# A minibinder on a transglycosylase SLT domain

The binder covers a surface of short helical stretches and loops, where serines and threonines mingle with aromatic rings and a few charges. This surface belongs to a transglycosylase SLT domain-containing protein from Actinomycetes. The structures and binding effects described here are all computed, and none is measured.

Target sequence: RGSFQDYALAQLGGDSSEFSCLESLWGKESGWNPNAQNRSSTAYGIPQFLDSTWASTGIAKTSDGYRQIDAGLIYIDSRYGSPCGAWSHSKSTGWY

Starting binder, 73 residues: SEEEREAALSDFRAMARNSGAPPTRERREGLEDGLRAVREAPASASPAEWNEAFLDAFDRRFEELRRERRRRQ

Backbone model:
Amino acid sequence: RGSFQDYALAQLGGDSSEFSCLESLWGKESGWNPNAQNRSSTAYGIPQFLDSTWASTGIAKTSDGYRQIDAGLIYIDSRYGSPCGAWSHSKSTGWY
Amino acid sequence: SEEEREAALSDFRAMARNSGAPPTRERREGLEDGLRAVREAPASASPAEWNEAFLDAFDRRFEELRRERRRRQ
């Protein structure tokens, strides 16, 4: 488990259940690669946020993986309430 | 701007197609409703508002059809 995963777990207050959902979600999205770029859209970074999604977080689009995690958790909390909520949406619809 | 709106629509369409999930009625009709909501957003809408419009419309239609399917199972 890398430094990004450790950081995310800490931001979740050590909640291993929510972290397991987040690990699955961002594993599917990017393999936790902060430089991941989708070939056919603007989806970028660990959370694979579209430019419009980046705009909703208050954090400027960045290659800094820790800032990407910050933005990802802000959005997940706002839109889905929790990482497990976001993971459930992804499993059901194919995206989050 | 209208150029930015068209780019966002392209992104939402690509996100749905690249999800790897098979095209179900729920996903297809959710996508259609999401894209329509973004196209119909006021000229004053920001990219964050396009994102919310897409997701709200997508999820509303997807939930309707998912609930219908579950009743038949």

The binder's first helix lies along target Thr42 and Leu50, while its third runs from target Ser52 past Arg79 to Thr93 and Trp95. Each round makes replacements in the template, the best design so far, and is compared with it.

## The Ser52 patch and Leu50

Round 1 changes Asn51 to Leu. The asparagine, in the third helix, rests against target Ser52 and hydrogen bonds to Thr53 and Tyr75. Under this replacement, predicted affinity goes up, and the design becomes the template. Leucine gives up the hydrogen bonds but lies against Ser52 and Thr53, suggesting that a close fit matters more here than polar pairing.

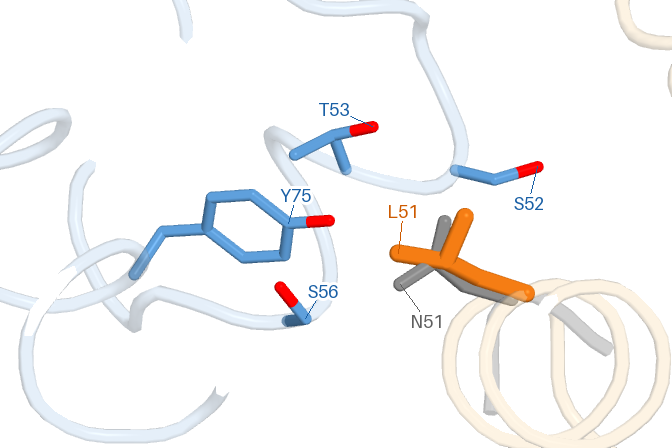
Asn51 to Leu beside target Ser52, Thr53, Ser56 and Tyr75, with the old side chain gray, the new one orange and target residues blue. Throughout, dashed lines are the polar contacts of just the one model drawn; the text goes by what most predictions agree on, which may be fewer bonds.

Round 2 changes Met15 to Ala and Arg27 to Tyr. The methionine touches target Leu50 and Trp95, and the arginine, in the second helix, hydrogen bonds to the Thr93 backbone. Once both are in the sequence, expected affinity is lower, so the template stays. Alanine keeps both neighbours with less bulk, while tyrosine only grazes Thr93. Either thinner packing or the missing bond could be responsible.

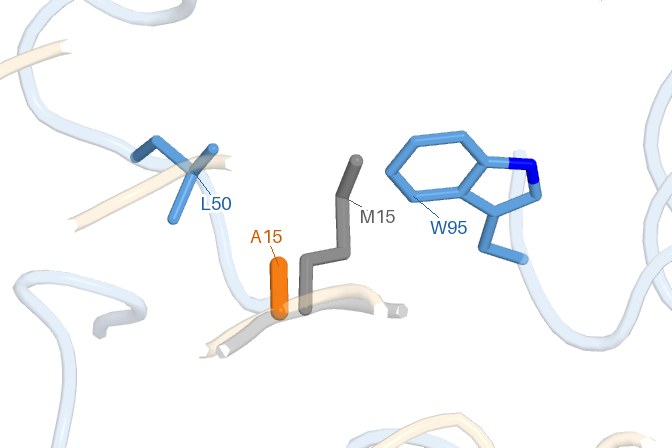
Met15 to Ala beside target Leu50 and Trp95.

## The margins and the Thr42 loop

Round 3 changes Glu4 to Ile and Glu52 to Lys, neither glutamate having a lasting contact with the target. In summary, predicted binding moves upward, and both replacements enter the template. Ile4 remains off the interface, and Lys52 brings a positive charge near target Arg79, normally unfavorable. Binder Pro47 and Leu51 pick up contacts with target Ser52 and Tyr75, but nothing clearly explains the gain.

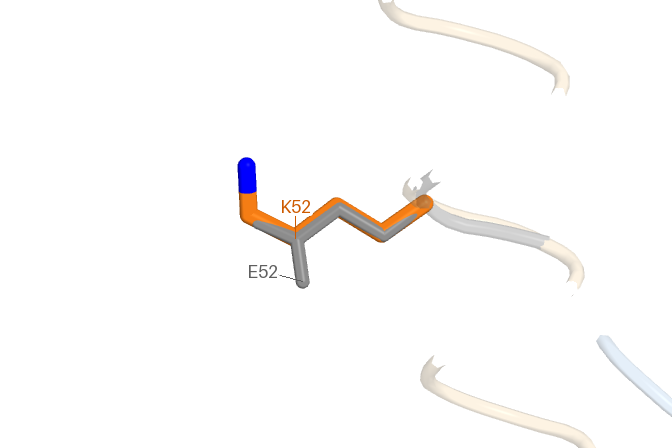
Glu52 to Lys, with no target residue near enough to draw.

Round 4 changes Ala8 to Gln, Phe62 to Trp and Arg66 to Glu. The alanine brushes target Ser52, the phenylalanine rests on Thr93, and the arginine skims Ser92. If these replacements are made, predicted binding is far poorer, and they are dropped. Gln8 hydrogen bonds to Ser52, Trp62 covers Ser92 and Thr93, and Glu66 falls out of contact. Binder Phe12 loses Ser52 and Leu55 loses Trp95, so the added bulk may disturb the seating.

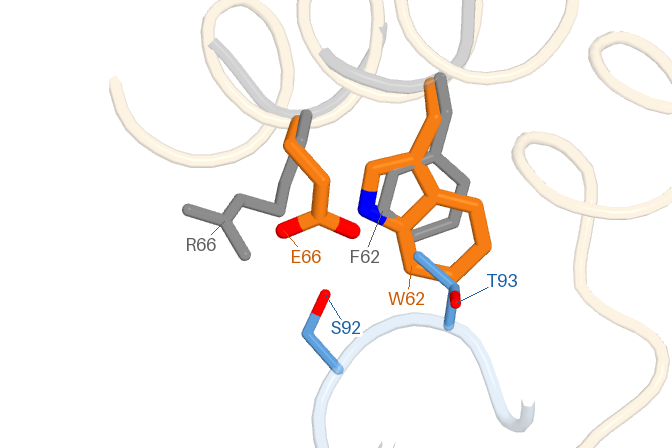
Phe62 to Trp and Arg66 to Glu beside target Ser92 and Thr93.

Round 5 changes Asp11 to Asn and Asp56 to Tyr. Asp11 touches target Leu50 and hydrogen bonds to both the backbone and side chain of Thr42, while Asp56 forms a salt bridge with Arg79. If you make this pair, modelled binding goes down sharply, so neither is kept. Asn11 retains the backbone bond without the side-chain one, and Tyr56 finds no stable partner. Removing either carboxylate could account for the drop.

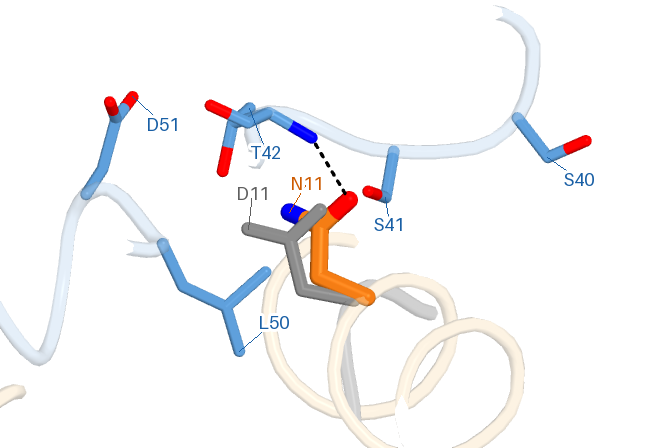
Asp11 to Asn beside target Ser40, Ser41, Thr42, Leu50 and Asp51.

## Around Tyr75 and Trp95

Round 6 changes Leu51, which touches target Ser52, Thr53 and Tyr75, to Gln. The model estimates essentially no change in binding, and leucine stays. Glutamine keeps those neighbours and hydrogen bonds to Tyr75. The site seems to accept polar or nonpolar side chains that reach the same surface.

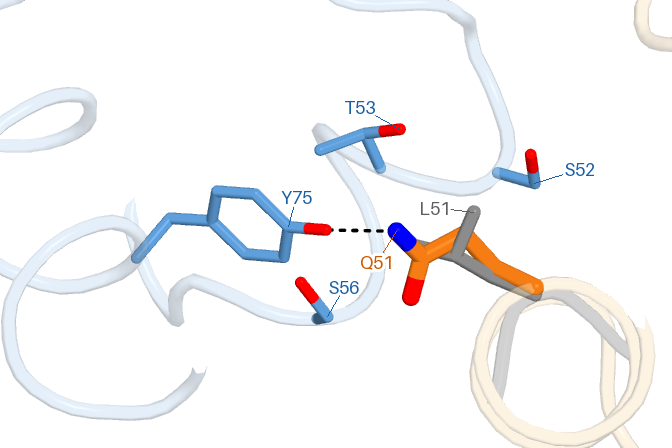
Leu51 to Gln beside target Ser52, Thr53, Ser56 and Tyr75.

Round 7 changes Ser10 to Arg, Pro23 to Asp and Leu55 to Gln. Of these, only the leucine engages the target, at Arg79 and Trp95. Under these replacements, predicted affinity goes up, and all three join the template. Gln55 preserves that packing and hydrogen bonds to Tyr75, while binder Asp59 gains contact with Trp95. Arg10 and Asp23 stay clear of the target, making glutamine a plausible contributor, though its effect is not isolated.

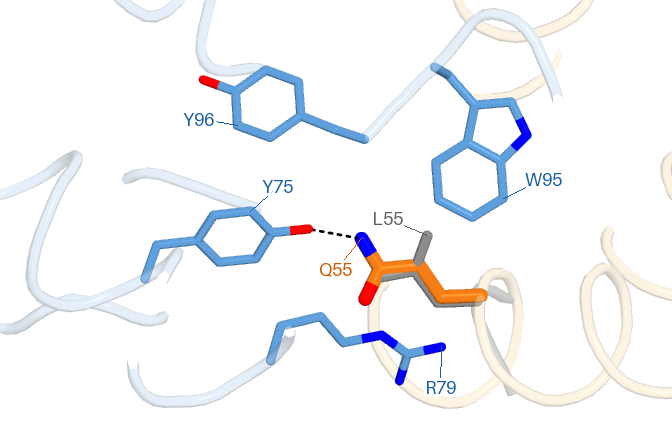
Leu55 to Gln beside target Tyr75, Arg79, Trp95 and Tyr96.

Round 8 changes Pro47 to Asn and Phe58 to Leu. The proline meets target Ser52, and the phenylalanine spans Thr93 and Trp95. Once both are in place, expected affinity is much lower, and the template stands. Asn47 still meets Ser52, but Leu58 misses Thr93, and binder Gln55 and Asp59 slip off Trp95. The aromatic ring may support this whole cluster.

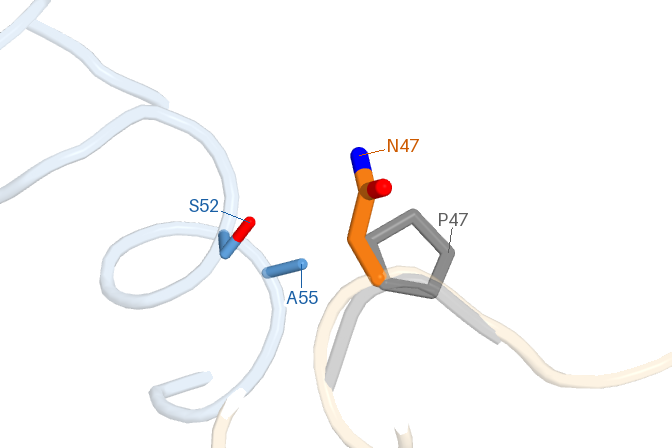
Pro47 to Asn beside target Ser52 and Ala55.

Round 9 changes Met15, lying against target Leu50 and Trp95, to Gln. In summary, predicted binding moves in neither direction, and methionine is retained. Glutamine reaches both residues, so a long, flexible side chain appears sufficient even with a polar tip.

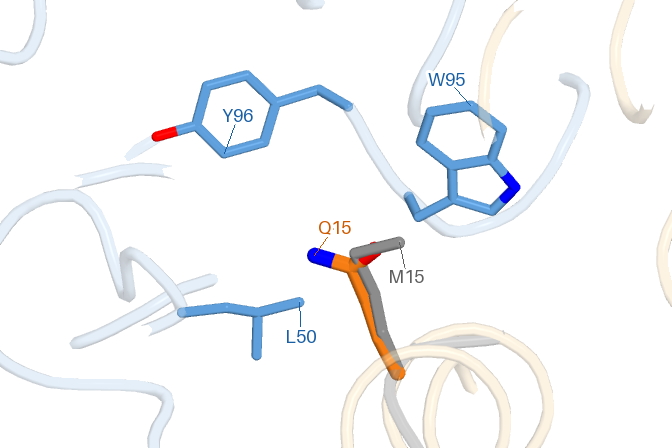
Met15 to Gln beside target Leu50, Trp95 and Tyr96.

Round 10 changes Leu51 to Ala and Phe58 to Leu. The former touches target Ser52 and Thr53, the latter Thr93 and Trp95. If both replacements are made, binding is likely to be far poorer in the model, and they are discarded. Ala51 loses Thr53, Leu58 loses Thr93, and binder Gln55 and Asp59 again leave Trp95. The repetition casts suspicion on Leu58, although it never appears alone.

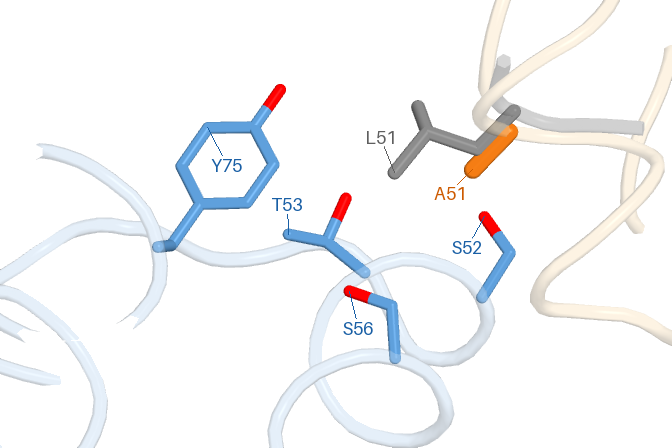
Leu51 to Ala beside target Ser52, Thr53, Ser56 and Tyr75.

## From Thr93 back to Ser52

Round 11 changes Met15 to Ala and Phe62 to Tyr. The methionine bridges target Leu50 and Trp95, and the phenylalanine sits on Thr93. If you make these replacements, predicted binding goes down, so the template is unchanged. Tyr62 adds hydrogen bonding to Ser92, but Ala15 no longer reaches Trp95. The new bonding may fail to offset the lost packing.

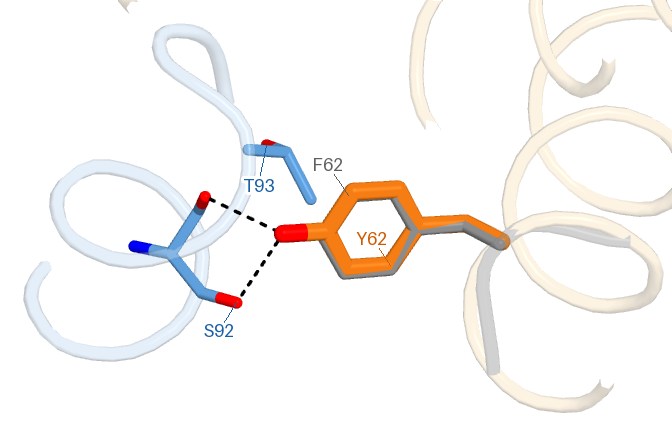
Phe62 to Tyr beside target Ser92 and Thr93.

Round 12 changes Pro47 to Ser, Leu51 to Tyr and Asp59 to Lys. The first two touch target Ser52, with leucine also on Thr53. Asp59 forms a salt bridge with Arg79, hydrogen bonds to His89 and touches Trp95. The model estimates greatly diminished binding, and none is kept. Ser47 holds its contact and Tyr51 bonds to Tyr75, but Lys59 forfeits both polar interactions. Charge reversal near Arg79 is a likely cost.

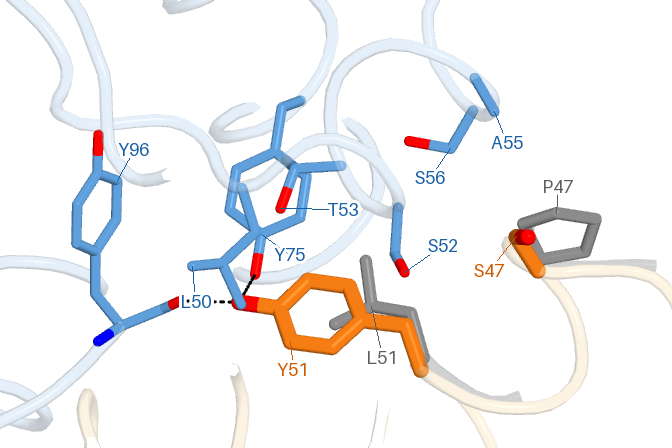
Leu51 to Tyr and Pro47 to Ser, with target residues including Ser52, Thr53 and Tyr75.

Round 13 changes Phe12, whose ring lies against target Leu50 and Ser52, to Tyr. Under this replacement, predicted affinity holds steady, and phenylalanine stays. Tyrosine keeps the packing and hydrogen bonds to Ser52. That bond may merely repay the cost of taking the hydroxyl out of water.

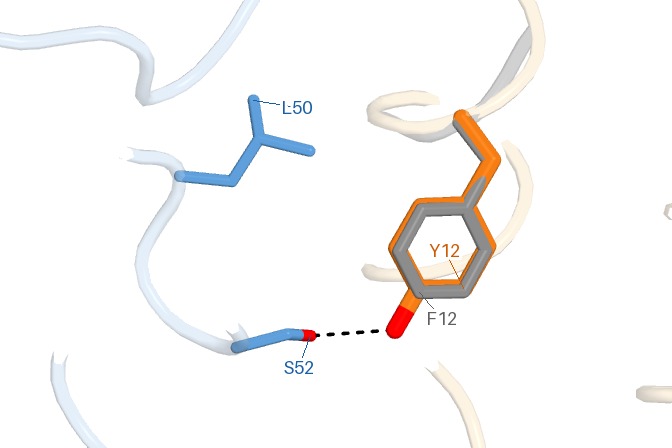
Phe12 to Tyr beside target Leu50 and Ser52.

Round 14 changes Pro47, next to target Ser52, to Ile. Once it is in the sequence, expected affinity is about the same, and proline remains. Isoleucine extends to target Asp51 and Ala55 as well, but extra surface at this edge apparently adds little.

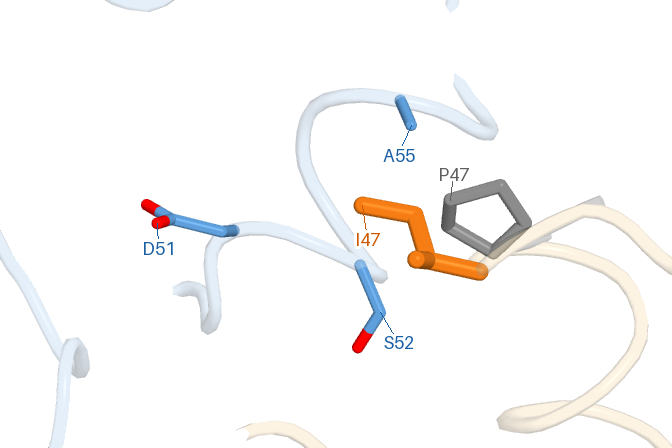
Pro47 to Ile beside target Asp51, Ser52 and Ala55.

## The Arg79 region and the Thr42 loop

Round 15 changes Met15 to Leu, Pro47 to Glu and Gln55 to Phe. Methionine touches target Leu50 and Trp95, proline touches Ser52, and glutamine bonds to Tyr75 while lying against Arg79 and Trp95. In summary, predicted binding moves steeply downward, and the set is dropped. Glu47 keeps Ser52, but Leu15 loses Leu50. Phe55 touches Trp95 and Tyr96 and bonds to Arg79 through its backbone, yet gives up the Tyr75 bond. Either loss could matter.

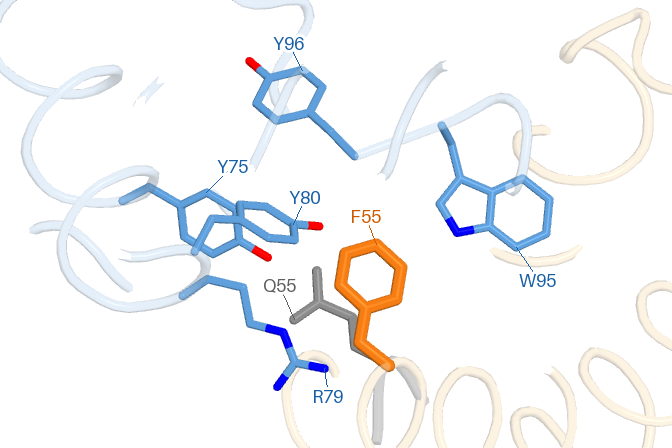
Gln55 to Phe beside target Tyr75, Arg79, Tyr80, Trp95 and Tyr96.

Round 16 changes Asp11 to Glu and Thr24 to Ser. The aspartate hydrogen bonds to target Thr42 and touches Leu50, while the loop threonine has no regular partner on the target. If both are made, predicted binding is poorer, so the template holds. Glu11 keeps those interactions and adds Ser41, and Ser24 stays out of contact. The contacts leave the decline unexplained, though a longer side chain may cost more to immobilize.

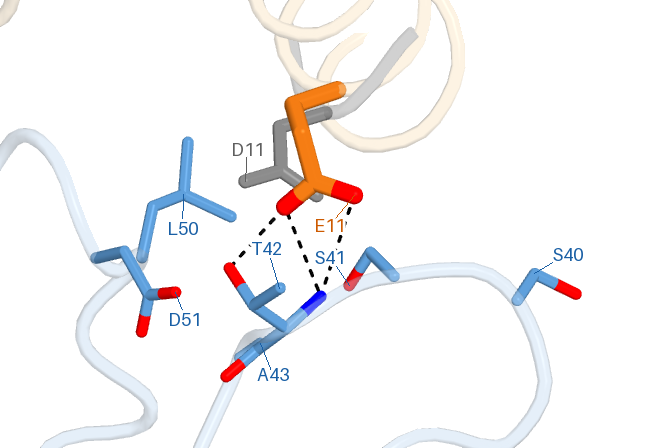
Asp11 to Glu, with target residues including Ser41, Thr42 and Leu50.

Round 17 changes Arg27 to Leu and Asp59 to Tyr. The arginine bonds to the target's Thr93 backbone, and the aspartate engages Arg79, His89 and Trp95. If you make this pair, modelled binding goes down, and neither is adopted. Leu27 simply rests on Thr93. Tyr59 bonds to Tyr80 and touches His89, Thr93 and Trp95, but this broader coverage may not compensate for the lost salt bridge and hydrogen bonds.

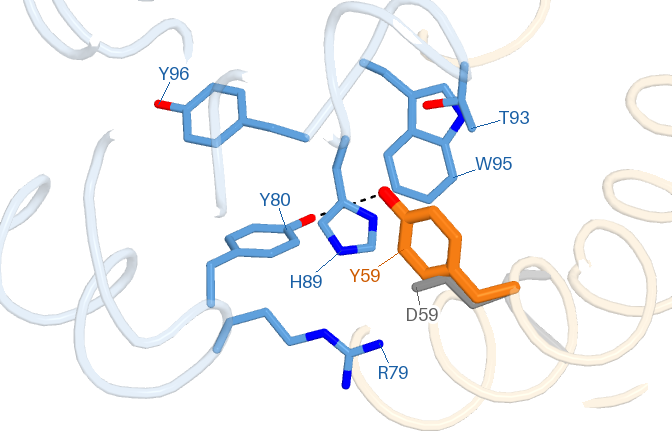
Asp59 to Tyr, with target residues including Arg79, Tyr80, His89 and Trp95.

Round 18 changes Asp11 to Glu, Ala16 to Val and Gln55 to His. Asp11 bonds to target Thr42, Ala16 grazes Trp95, and Gln55 contacts Tyr75, Arg79 and Trp95. The model estimates diminished binding, leaving the template as it is. Glu11 keeps its bonds, Val16 settles against Trp95, and His55 bonds to Tyr75 and Arg79. Binder Asp59, however, loses packing with His89 and Trp95. Crowding is possible, as is a cost from Glu11, shared with round 16.

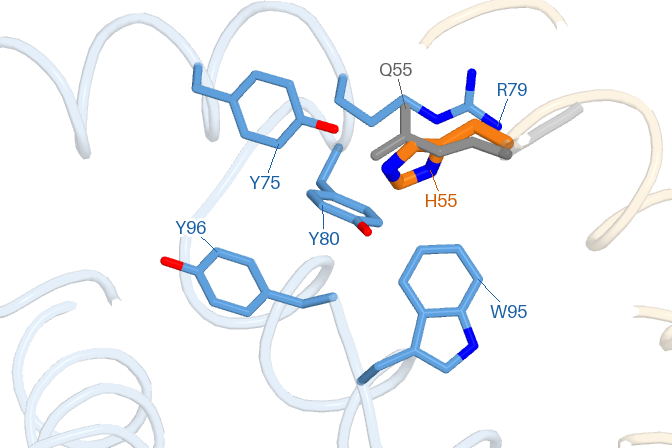
Gln55 to His beside target Tyr75, Arg79, Tyr80, Trp95 and Tyr96.

## The whole interface

The best design comes from round 7 and carries Ile4, Arg10, Asp23, Leu51, Lys52 and Gln55. It is predicted to bind far better than the start, with a confidently modelled interface.

Final sequence: SEEIREAALRDFRAMARNSGAPDTRERREGLEDGLRAVREAPASASPAEWLKAFQDAFDRRFEELRRERRRRQ

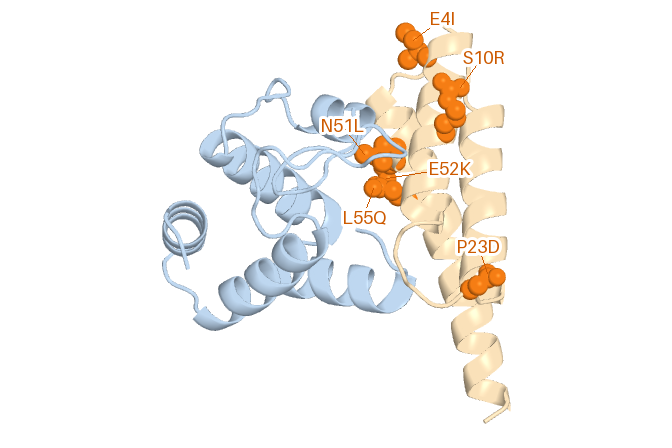
The final complex, with the target pale blue, the binder pale orange and side chains that differ from the start as orange spheres.

The predictions favor a binder that surrounds target Trp95, with phenylalanines at 54 and 58 and a long, flexible Met or Gln at 15 that also reaches Leu50. Phe62 covers target Thr93, and Arg27 bonds to its backbone. Near target Ser52, binder position 12 takes Phe or Tyr, 47 takes Pro or Ile, and 51 takes Leu or Gln.

The favored polar anchors are Asp11 at target Thr42, Gln55 at Tyr75, and Asp56 and Asp59 at Arg79. The predictions argue against altering those aspartates, shrinking 15 or 58, or putting rings at 55, though this evidence comes from combined replacements. An added hydrogen bond or contact does not by itself ensure better predicted binding.